The target is a PKD domain of human polycystin-1: GWLMVAASPNPAAVNTSVTLSAELAGGSGVVYTWSLEEGLSWETSEPFTTHSFPTPGLHLVTMTAGNPLGSANATVEVDVQVPVSGL

The starting binder is an antibody Fv: VH: QVQLVQSGAEVKKPGSSVKVSCKASGYTDTYEVISWVRQAPGQGLEYLGYIDIEDGNKNYNDKFKGRVTITADKSTSTAYMELSSLRSEDTAVYYCARIAGDGENGGIDVWGQGTMVTVSS VL: DVVMTQSPLSLPVTLGQPASISCRSSQSLVYSNGTILLYWFQQRPGQSPRRLIYKGSNRDSGVPDRFSGSGSGTDFTLKISRVEAEDVGVYYCMQSVTSPFTFGQGTKLEIK

The predicted pose of the binder on its target:
Amino acid sequence: GWLMVAASPNPAAVNTSVTLSAELAGGSGVVYTWSLEEGLSWETSEPFTTHSFPTPGLHLVTMTAGNPLGSANATVEVDVQVPVSGL
Amino acid sequence: QVQLVQSGAEVKKPGSSVKVSCKASGYTDTYEVISWVRQAPGQGLEYLGYIDIEDGNKNYNDKFKGRVTITADKSTSTAYMELSSLRSEDTAVYYCARIAGDGENGGIDVWGQGTMVTVSS
Amino acid sequence: DVVMTQSPLSLPVTLGQPASISCRSSQSLVYSNGTILLYWFQQRPGQSPRRLIYKGSNRDSGVPDRFSGSGSGTDFTLKISRVEAEDVGVYYCMQSVTSPFTFGQGTKLEIK
Repeated sequence: GWLMVAASPNPAAVNTSVTLSAELAGGSGVVYTWSLEEGLSWETSEPFTTHSFPTPGLHLVTMTAGNPLGSANATVEVDVQVPVSGL
Repeated sequence: QVQLVQSGAEVKKPGSSVKVSCKASGYTDTYEVISWVRQAPGQGLEYLGYIDIEDGNKNYNDKFKGRVTITADKSTSTAYMELSSLRSEDTAVYYCARIAGDGENGGIDVWGQGTMVTVSS
Repeated sequence: DVVMTQSPLSLPVTLGQPASISCRSSQSLVYSNGTILLYWFQQRPGQSPRRLIYKGSNRDSGVPDRFSGSGSGTDFTLKISRVEAEDVGVYYCMQSVTSPFTFGQGTKLEIK
């Protein structure tokens, strides 16, 4: 099977909510673990979560999908930017 | 610079609960991820969990799951840690500590002054 | 949980001499992009811990250059090139590659 993680919006503005979504070919009773480079991680029972990024730049998010029979992970790079402003 | 200011020392009886507050101030960034770490007298450091004040995402050390509750009040930039069913081995200094974003070099970077919790009969 | 093992646990050092503290982890602390998620903290007597080294080898702002971190994978070292009286305290390594964050047992540095 296949495993993917997506981020929307991407690119994203600083300090706005980004939805992180997992897609799997199959699996039951799945626990999703979302990990960031700064060492944060949290779990959801749903194949999605949200996060707001305060710093511009490229942010690597790792999603691990697991159940008692195994686990797999995928990554997505979230491009976080400061919106253009001024006249 | 971010500063973390914790509530004052507490003396508790076994079986009761304690709730420690941690107010973040002095930083204009909306990124506020607060972790909790304790240190028994003369002992090392032990991680309890964290909360992201902005989005409510949280994680607990499984050792304390069921006894520890970490919450936040976004409007006051304050995190709380409540430990229930207290035992004498829970006597420790409880620190709040910020988990820095990757643009700020990651990991735990700023610590509060600590809150002594003494559990005695 | 990732087990962090420090050695030595007690480190008496003559003033002006070098000091070295080892930290070993039960699994790799290298994140998928090559970032080392290993940190060093100093706790002076009666104080909160203070971060010294982030991401394996980077000195935090205000940390003297006599402090250096090195290592990769599972073996890490904090070195102090010439120990000063103000360096007395307990030193901890910490990993943030996976939850829960875990610390080494601490190394108590004393001037003999």

The site spans the target's strands around Leu40, His51 and Leu60, together with loops carrying the acidic Glu37 and Glu38 and the stretch from Pro54 to Gly57. The heavy chain surrounds Leu40 and reaches Trp42, Thr50 and His51, while the light chain meets Glu37, Gly39 and Thr62. Binder residues are prefixed H: (heavy) or L: (light) and numbered sequentially along each chain; target residues have no prefix. All structures and effects on binding are computed, so they are presumably fair estimates but are not measurements. Each trial modifies the best design so far, the incumbent, and is compared with it.

Trial 1, H:p.Gly101Leu + H:p.Gly103Lys, improves predicted binding and becomes the incumbent. The two CDR-H3 glycines only graze Glu38 and Thr55. In their place, H:Leu101 lies against Leu40 and Pro54, and H:Lys103 against Leu58 and His59. Elsewhere, L:Tyr31 gains hydrogen bonds to the backbone of Leu60 and Thr62. Covering nonpolar surface that glycine cannot reach probably helps, although the share of each substitution is unknown.

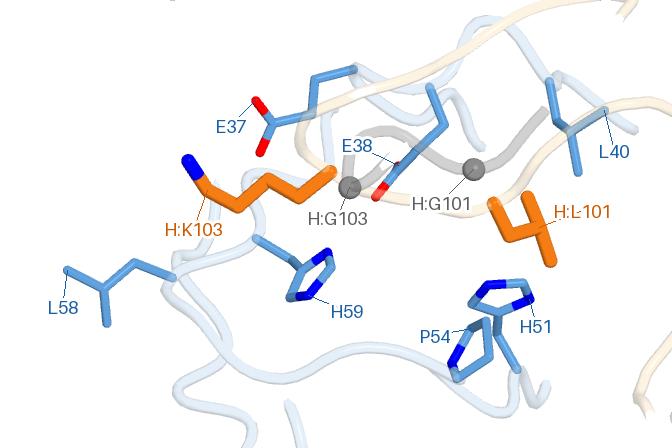
H:p.Gly101Leu + H:p.Gly103Lys near Leu40, Pro54, Leu58 and His59, with old side chains gray, new ones orange and target residues blue. Only one of the repeated predictions is pictured each time, with dashes for its possible hydrogen bonds; the description keeps to bonds found in a majority of the models.

Trial 2, H:p.Asp55Pro + L:p.Asn33Ser, is predicted to bind worse. In CDR-H2, H:Asp55 rests against His51 and hydrogen-bonds to it, whereas proline, which has no polar side-chain group, leans on Thr50. In CDR-L1, the shorter L:Ser33 keeps the asparagine's bond to Glu37 but loses its packing against Leu60. Either loss could contribute.

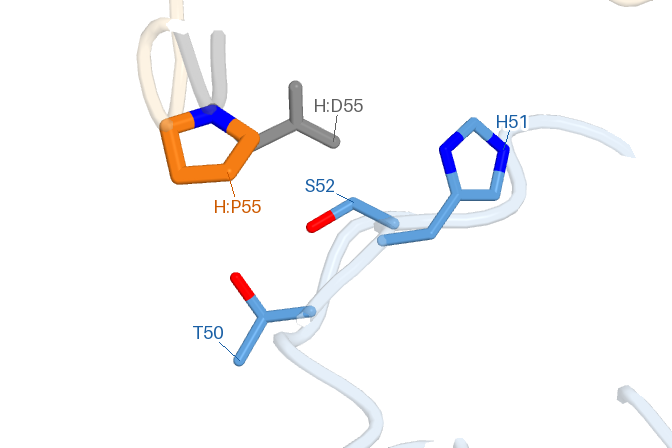
H:p.Asp55Pro beside Thr50, His51 and Ser52.

In trial 3, H:p.Asn57Tyr + L:p.Thr35Lys, predicted binding is greatly reduced. In the incumbent, H:Asn57 of CDR-H2 sits against Trp42 and bonds to the Thr50 backbone, while L:Thr35 of CDR-L1 just reaches Glu37. The variant cannot be placed reliably on the target, so its contacts are unknown. A bulky ring may be a poor replacement for the compact amide, but the lysine could also be responsible.

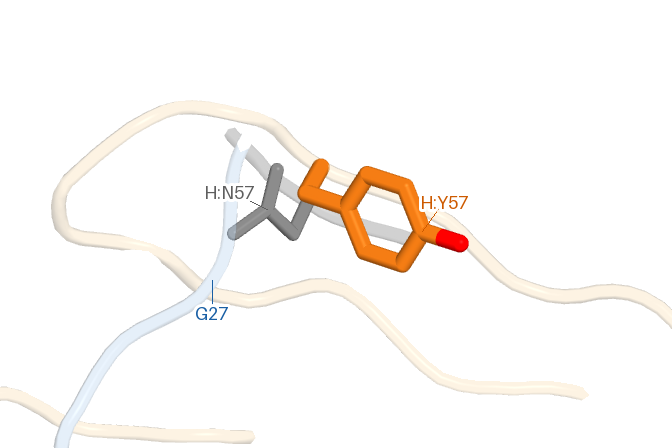
H:p.Asn57Tyr with target Gly27, the old binder superimposed on the new pose.

Trial 4, H:p.Asp29Tyr + L:p.Ser32Pro, is predicted to bind better, and both substitutions are carried forward. Neither residue at H:29, in CDR-H1, makes a lasting contact with the target. L:Ser32 gives up a hydrogen bond to Thr62 for the proline's faint contact with Leu60 and Thr62. These contacts do not explain the gain; one possibility is that proline, by restricting the backbone, steadies CDR-L1 next to L:Tyr31.

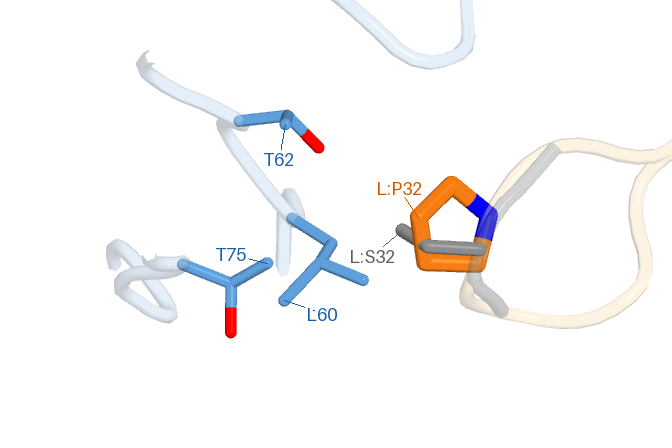
L:p.Ser32Pro with Leu60, Thr62 and Thr75.

Trial 5, H:p.Asp52Glu + L:p.Thr35Ser, reduces predicted binding. Both original residues are at the margin of contact. The longer H:Glu52 in CDR-H2 reaches Leu40 and hydrogen-bonds to His51, and L:Ser35 bonds to Glu37. However, H:Asp55 loses its own bond to His51, L:Tyr31 loses the Thr62 backbone, and L:Leu37 leaves Gly39. The new interactions appear to come at the expense of existing ones.

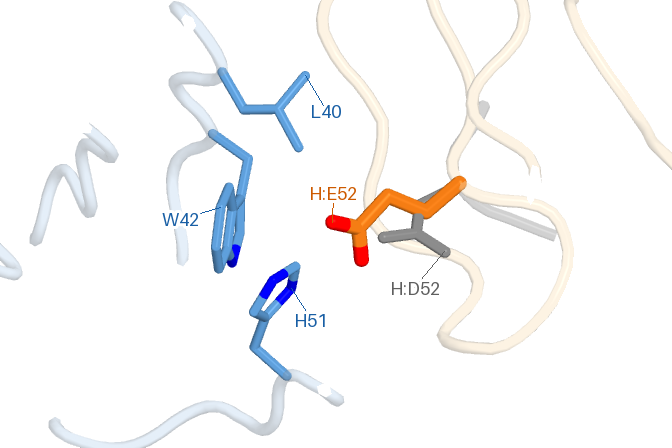
H:p.Asp52Glu among Leu40, Trp42 and His51.

With trial 6, H:p.Asp55Ile + L:p.Phe101Gln, predicted binding is reduced. Isoleucine lies against His51 but cannot reproduce the aspartate's hydrogen bonds to that residue and the Ser52 backbone. In CDR-L3, L:Phe101 covers Gly39, which glutamine only brushes. Glycine leaves the backbone open to a flat ring, so the pair plausibly sacrifices both a polar match and a match of shape.

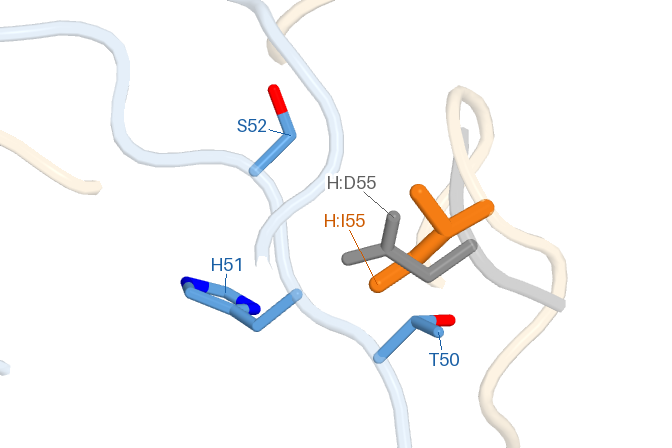
H:p.Asp55Ile next to Thr50, His51 and Ser52.

Trial 7, H:p.Glu54Ser + H:p.Asn57Ile, is predicted to bind far worse. H:Glu54 has only a glancing contact with Ser52, whereas H:Asn57 engages Trp42 and the Thr50 backbone. No dependable pose emerges for the variant. Removing the hydrogen-bonding amide is a reasonable suspect, though its effect cannot be separated from the loss of charge nearby in CDR-H2.

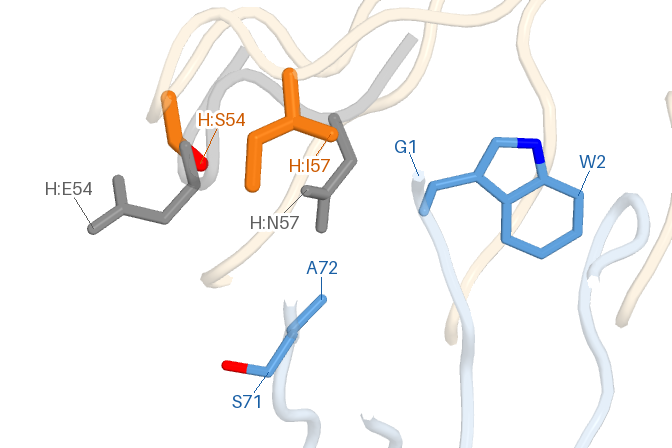
H:p.Glu54Ser + H:p.Asn57Ile with target Gly1, Trp2, Ser71 and Ala72, the old binder overlaid on the new pose.

Trial 8, H:p.Tyr50Ser + H:p.Asp52Asn, leaves predicted binding essentially unchanged, and the incumbent stays. H:Tyr50 lies over Leu40 and Ser41 and bonds to the Ser41 backbone; serine loses all of this. H:Asn52, like the aspartate, hardly reaches His51. New hydrogen bonds from H:Asn59 to Ser41 and between the backbones of H:Lys58 and Glu43 may compensate, letting CDR-H2 hold the same strand in another way.

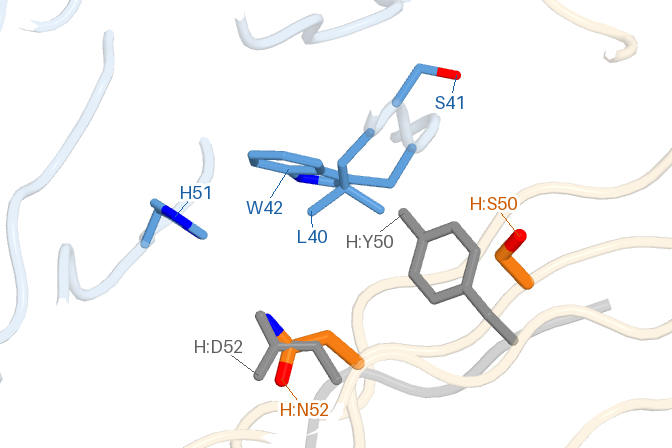
H:p.Tyr50Ser + H:p.Asp52Asn near Leu40, Ser41, Trp42 and His51.

In trial 9, H:p.Ala100Ser + H:p.Asn105Thr, predicted binding is slightly improved, making this the incumbent. Both positions are in CDR-H3. H:Ser100 skims Glu38 as the alanine does, and H:105 has no persistent contact before or after. L:Asn33 gains packing against Glu37, but nothing at the substituted positions accounts for the small benefit, which may be indirect.

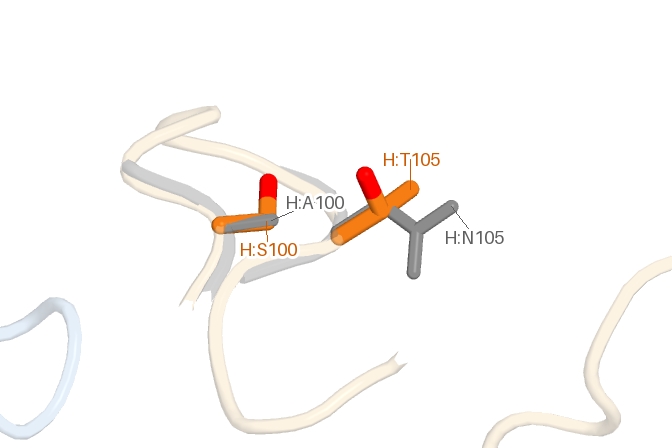
H:p.Ala100Ser + H:p.Asn105Thr, with no target residue near enough to be shown.

Trial 10, H:p.Asp52Glu + H:p.Asn57Ile, is predicted to bind worse. Here H:Glu52 stays at the fringe of His51, and H:Asp55 loses its bond to that residue. H:Ile57 keeps the contact with Trp42 but lacks the bond to the Thr50 backbone. Isoleucine can therefore be accommodated, despite trial 7, yet nonpolar packing seems to replace only part of what asparagine provides.

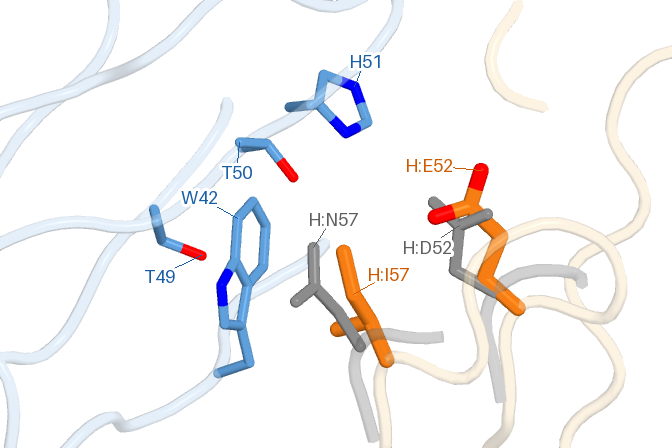
H:p.Asp52Glu + H:p.Asn57Ile alongside Trp42, Thr49, Thr50 and His51.

Trial 11, L:p.Thr35Ser + L:p.Ser99Met, reduces predicted binding. L:Ser35 again turns a marginal contact with Glu37 into packing and a hydrogen bond. In CDR-L3, where L:Ser99 grazes Ser41, methionine skirts Gly39, Leu40 and Ser41 without settling. CDR-H3 also exchanges some contacts along Thr55 to Leu58. A flexible nonpolar side chain that finds no burial may offer little, but the cause of the decline is uncertain.

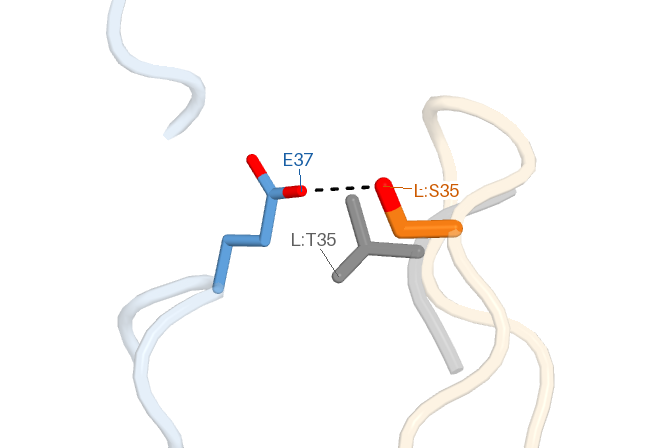
L:p.Thr35Ser beside Glu37.

For trial 12, H:p.Glu54Gln + H:p.Leu101Arg, predicted binding is reduced. Position H:54 remains peripheral. H:Arg101 keeps the leucine's contact with Pro54 and adds hydrogen bonds to His51 and the Ser52 backbone, but no longer covers Leu40. H:Lys103 also loses a salt bridge with Glu37. The new bonds may not repay the cost of drawing a charged group out of water into a partly nonpolar patch.

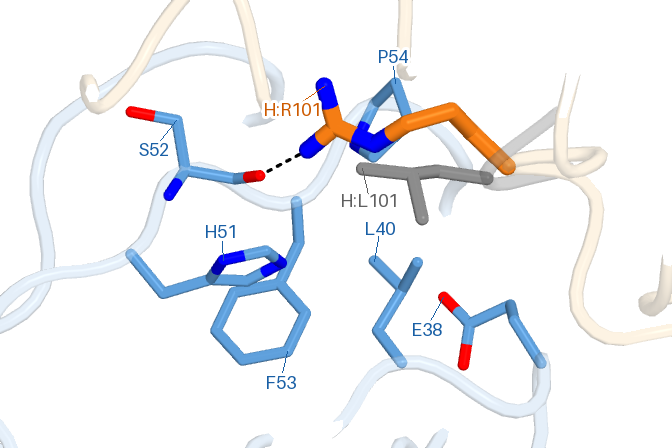
H:p.Leu101Arg among Leu40, His51, Ser52 and Pro54.

Trial 13, H:p.Asp52Glu + L:p.Thr98Gln, is predicted to bind about as well as the incumbent and is not retained. Position L:98 in CDR-L3 has no stable contact in either form. As in trial 5, H:Glu52 reaches Leu40 and bonds to His51 while H:Asp55 loses its bond there. The two carboxylates seem to compete for one partner, so that a new bond amounts to an exchange.

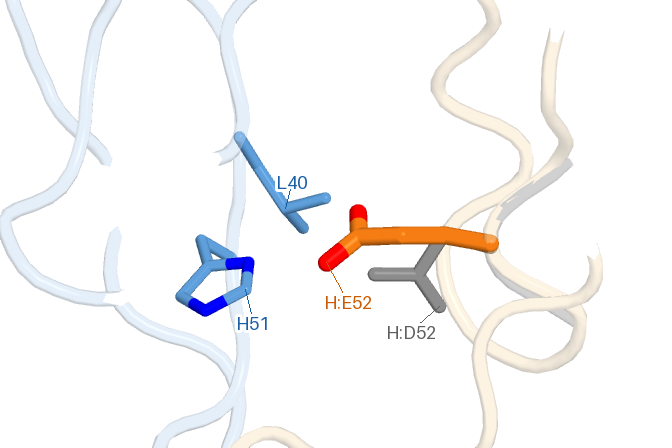
H:p.Asp52Glu with Leu40 and His51.

Trial 14, H:p.Asn57Leu + L:p.Asn33Arg, sharply reduces predicted binding. Leucine, like isoleucine in trial 10, preserves the contact with Trp42 and forfeits the Thr50 backbone bond. L:Arg33 stays against Leu60 but leaves Glu37 to form a salt bridge with Glu77. CDR-H3 loses contacts with Thr55 and Gly57 as well. Giving up short polar links on both chains probably outweighs the new ion pair.

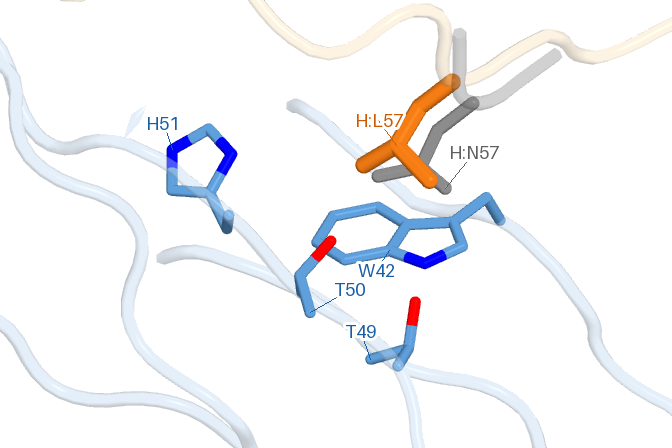
H:p.Asn57Leu near Trp42, Thr49, Thr50 and His51.

In trial 15, H:p.Ile99Trp + H:p.Lys103Leu, predicted binding is about unchanged, so the incumbent stands. Tryptophan maintains the isoleucine's contact with Leu40, extends over Gly39 and bonds to the Glu38 backbone. H:Leu103 loses the Glu37 salt bridge and the bond to the Leu58 backbone, but still lies along Gly57 and His59 and bonds to Thr55 through its own backbone. Either the lysine's charge matters less than its packing, or the tryptophan offsets its loss.

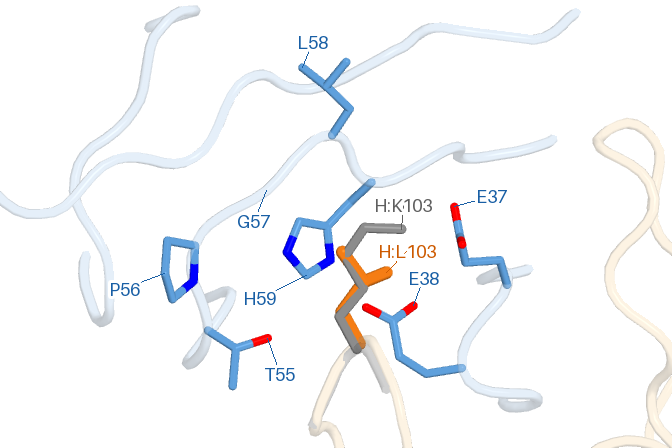
H:p.Lys103Leu with Glu37, Glu38 and the segment from Thr55 to His59.

Trial 16, L:p.Tyr31His + L:p.Ser96Trp, is predicted to bind much worse. L:Tyr31 bridges two strands, nestling among Ser35, Leu36, Glu37, Leu60 and Thr62 and bonding to the backbone of Ser35, Leu60 and Thr62. The smaller histidine engages only Glu37. In CDR-L3, L:Trp96 meets Glu38 and Leu40 instead of the serine's Gly39. Loss of the tyrosine's network is the likelier cause, although the added bulk may contribute.

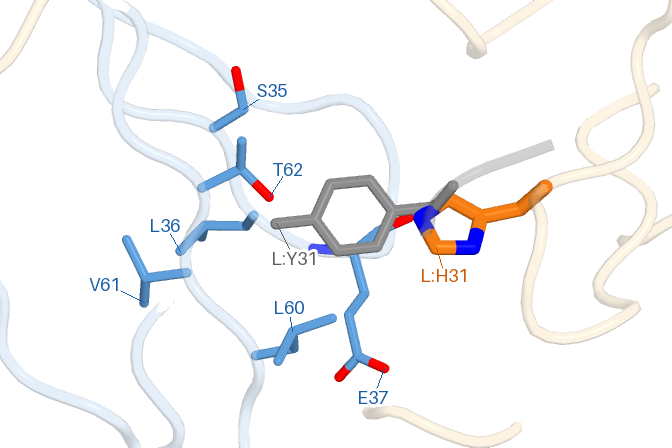
L:p.Tyr31His with Ser35 to Glu37 and Leu60 to Thr62.

Trial 17, H:p.Asp55Glu + L:p.Thr35Ser, leaves predicted binding much the same and is not adopted. H:Glu55 preserves the aspartate's bonds to Ser52 and its packing against His51, while trading the His51 hydrogen bond for one to Thr50. L:Ser35 bonds to Glu37 as H:Lys103 loses its salt bridge there. Set beside trials 2 and 6, this suggests that H:55 tolerates extra length if it can still accept hydrogen bonds.

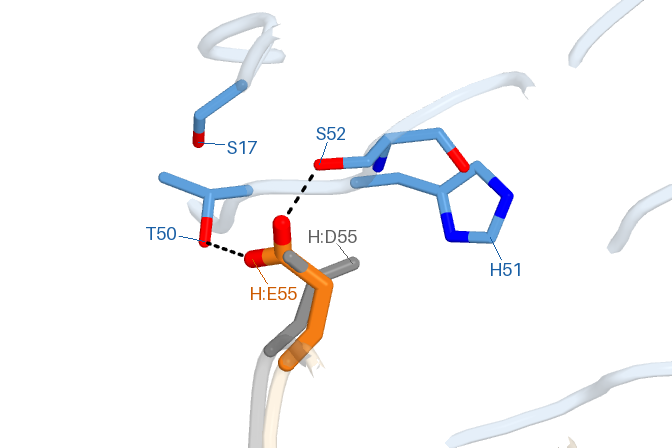
H:p.Asp55Glu near Ser17, Thr50, His51 and Ser52.

With trial 18, H:p.Leu101Tyr + L:p.Tyr31Ile, predicted binding is greatly reduced. H:Tyr101 keeps the leucine's contacts with Leu40 and Pro54 and adds bonds to His51 and Thr55. L:Ile31, lacking both ring and hydroxyl, retains only a faint contact with Glu37. Since trial 16 removes the same tyrosine with a different partner substitution and fares similarly, the light-chain change probably dominates.

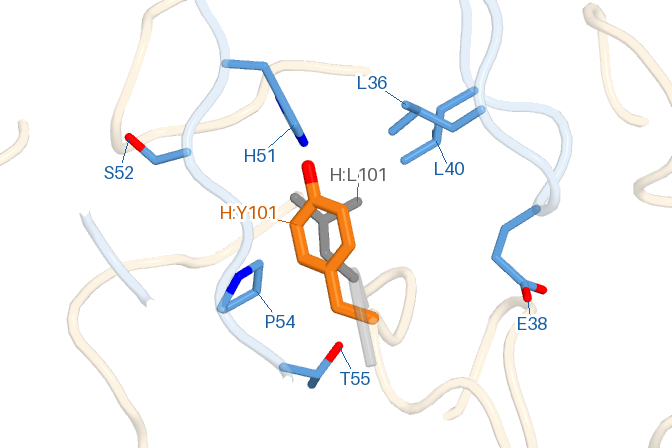
H:p.Leu101Tyr among Leu40, His51, Pro54 and Thr55.

The best design overall is the incumbent from trial 9, which is predicted to bind far better than the start. It carries H:p.Asp29Tyr + H:p.Ala100Ser + H:p.Gly101Leu + H:p.Gly103Lys + H:p.Asn105Thr + L:p.Ser32Pro, and its interface is modelled with confidence.

Its sequence is: VH: QVQLVQSGAEVKKPGSSVKVSCKASGYTYTYEVISWVRQAPGQGLEYLGYIDIEDGNKNYNDKFKGRVTITADKSTSTAYMELSSLRSEDTAVYYCARISLDKETGGIDVWGQGTMVTVSS VL: DVVMTQSPLSLPVTLGQPASISCRSSQSLVYPNGTILLYWFQQRPGQSPRRLIYKGSNRDSGVPDRFSGSGSGTDFTLKISRVEAEDVGVYYCMQSVTSPFTFGQGTKLEIK

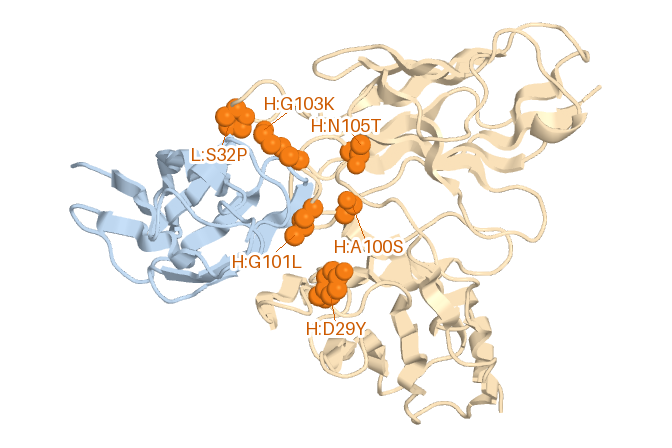
The whole final complex, with the target pale blue, the binder pale orange and side chains that differ from the start as orange spheres.

Because every trial pairs two substitutions, the preferences of single positions remain inferences. The predictions favor a binder that covers the nonpolar patch at Leu40 and Pro54, with leucine at H:101 and hydrophobic support from H:Val33 and H:Ile99. They favor a side chain at H:103 long enough to lie along Gly57 and His59, and close packing over Gly39 from L:Leu37, L:Ser96 and L:Phe101. On the flanks they favor polar groups that reach the target's backbone: above all tyrosine at L:31, between the Ser35 and Leu60 strands, and asparagine at H:57, beside Trp42 and Thr50. A carboxylate at H:55 facing His51 and Ser52, proline at L:32 and asparagine at L:33 complete the pattern.

The predictions disfavor designs that replace L:Tyr31 or H:Asn57, make H:55 nonpolar, or put arginine at H:101. They also give little reason to pursue extra hydrogen bonds to His51 or Glu37 from H:52 or L:35. Those target residues already have partners, and designs that add another show no gain in predicted binding.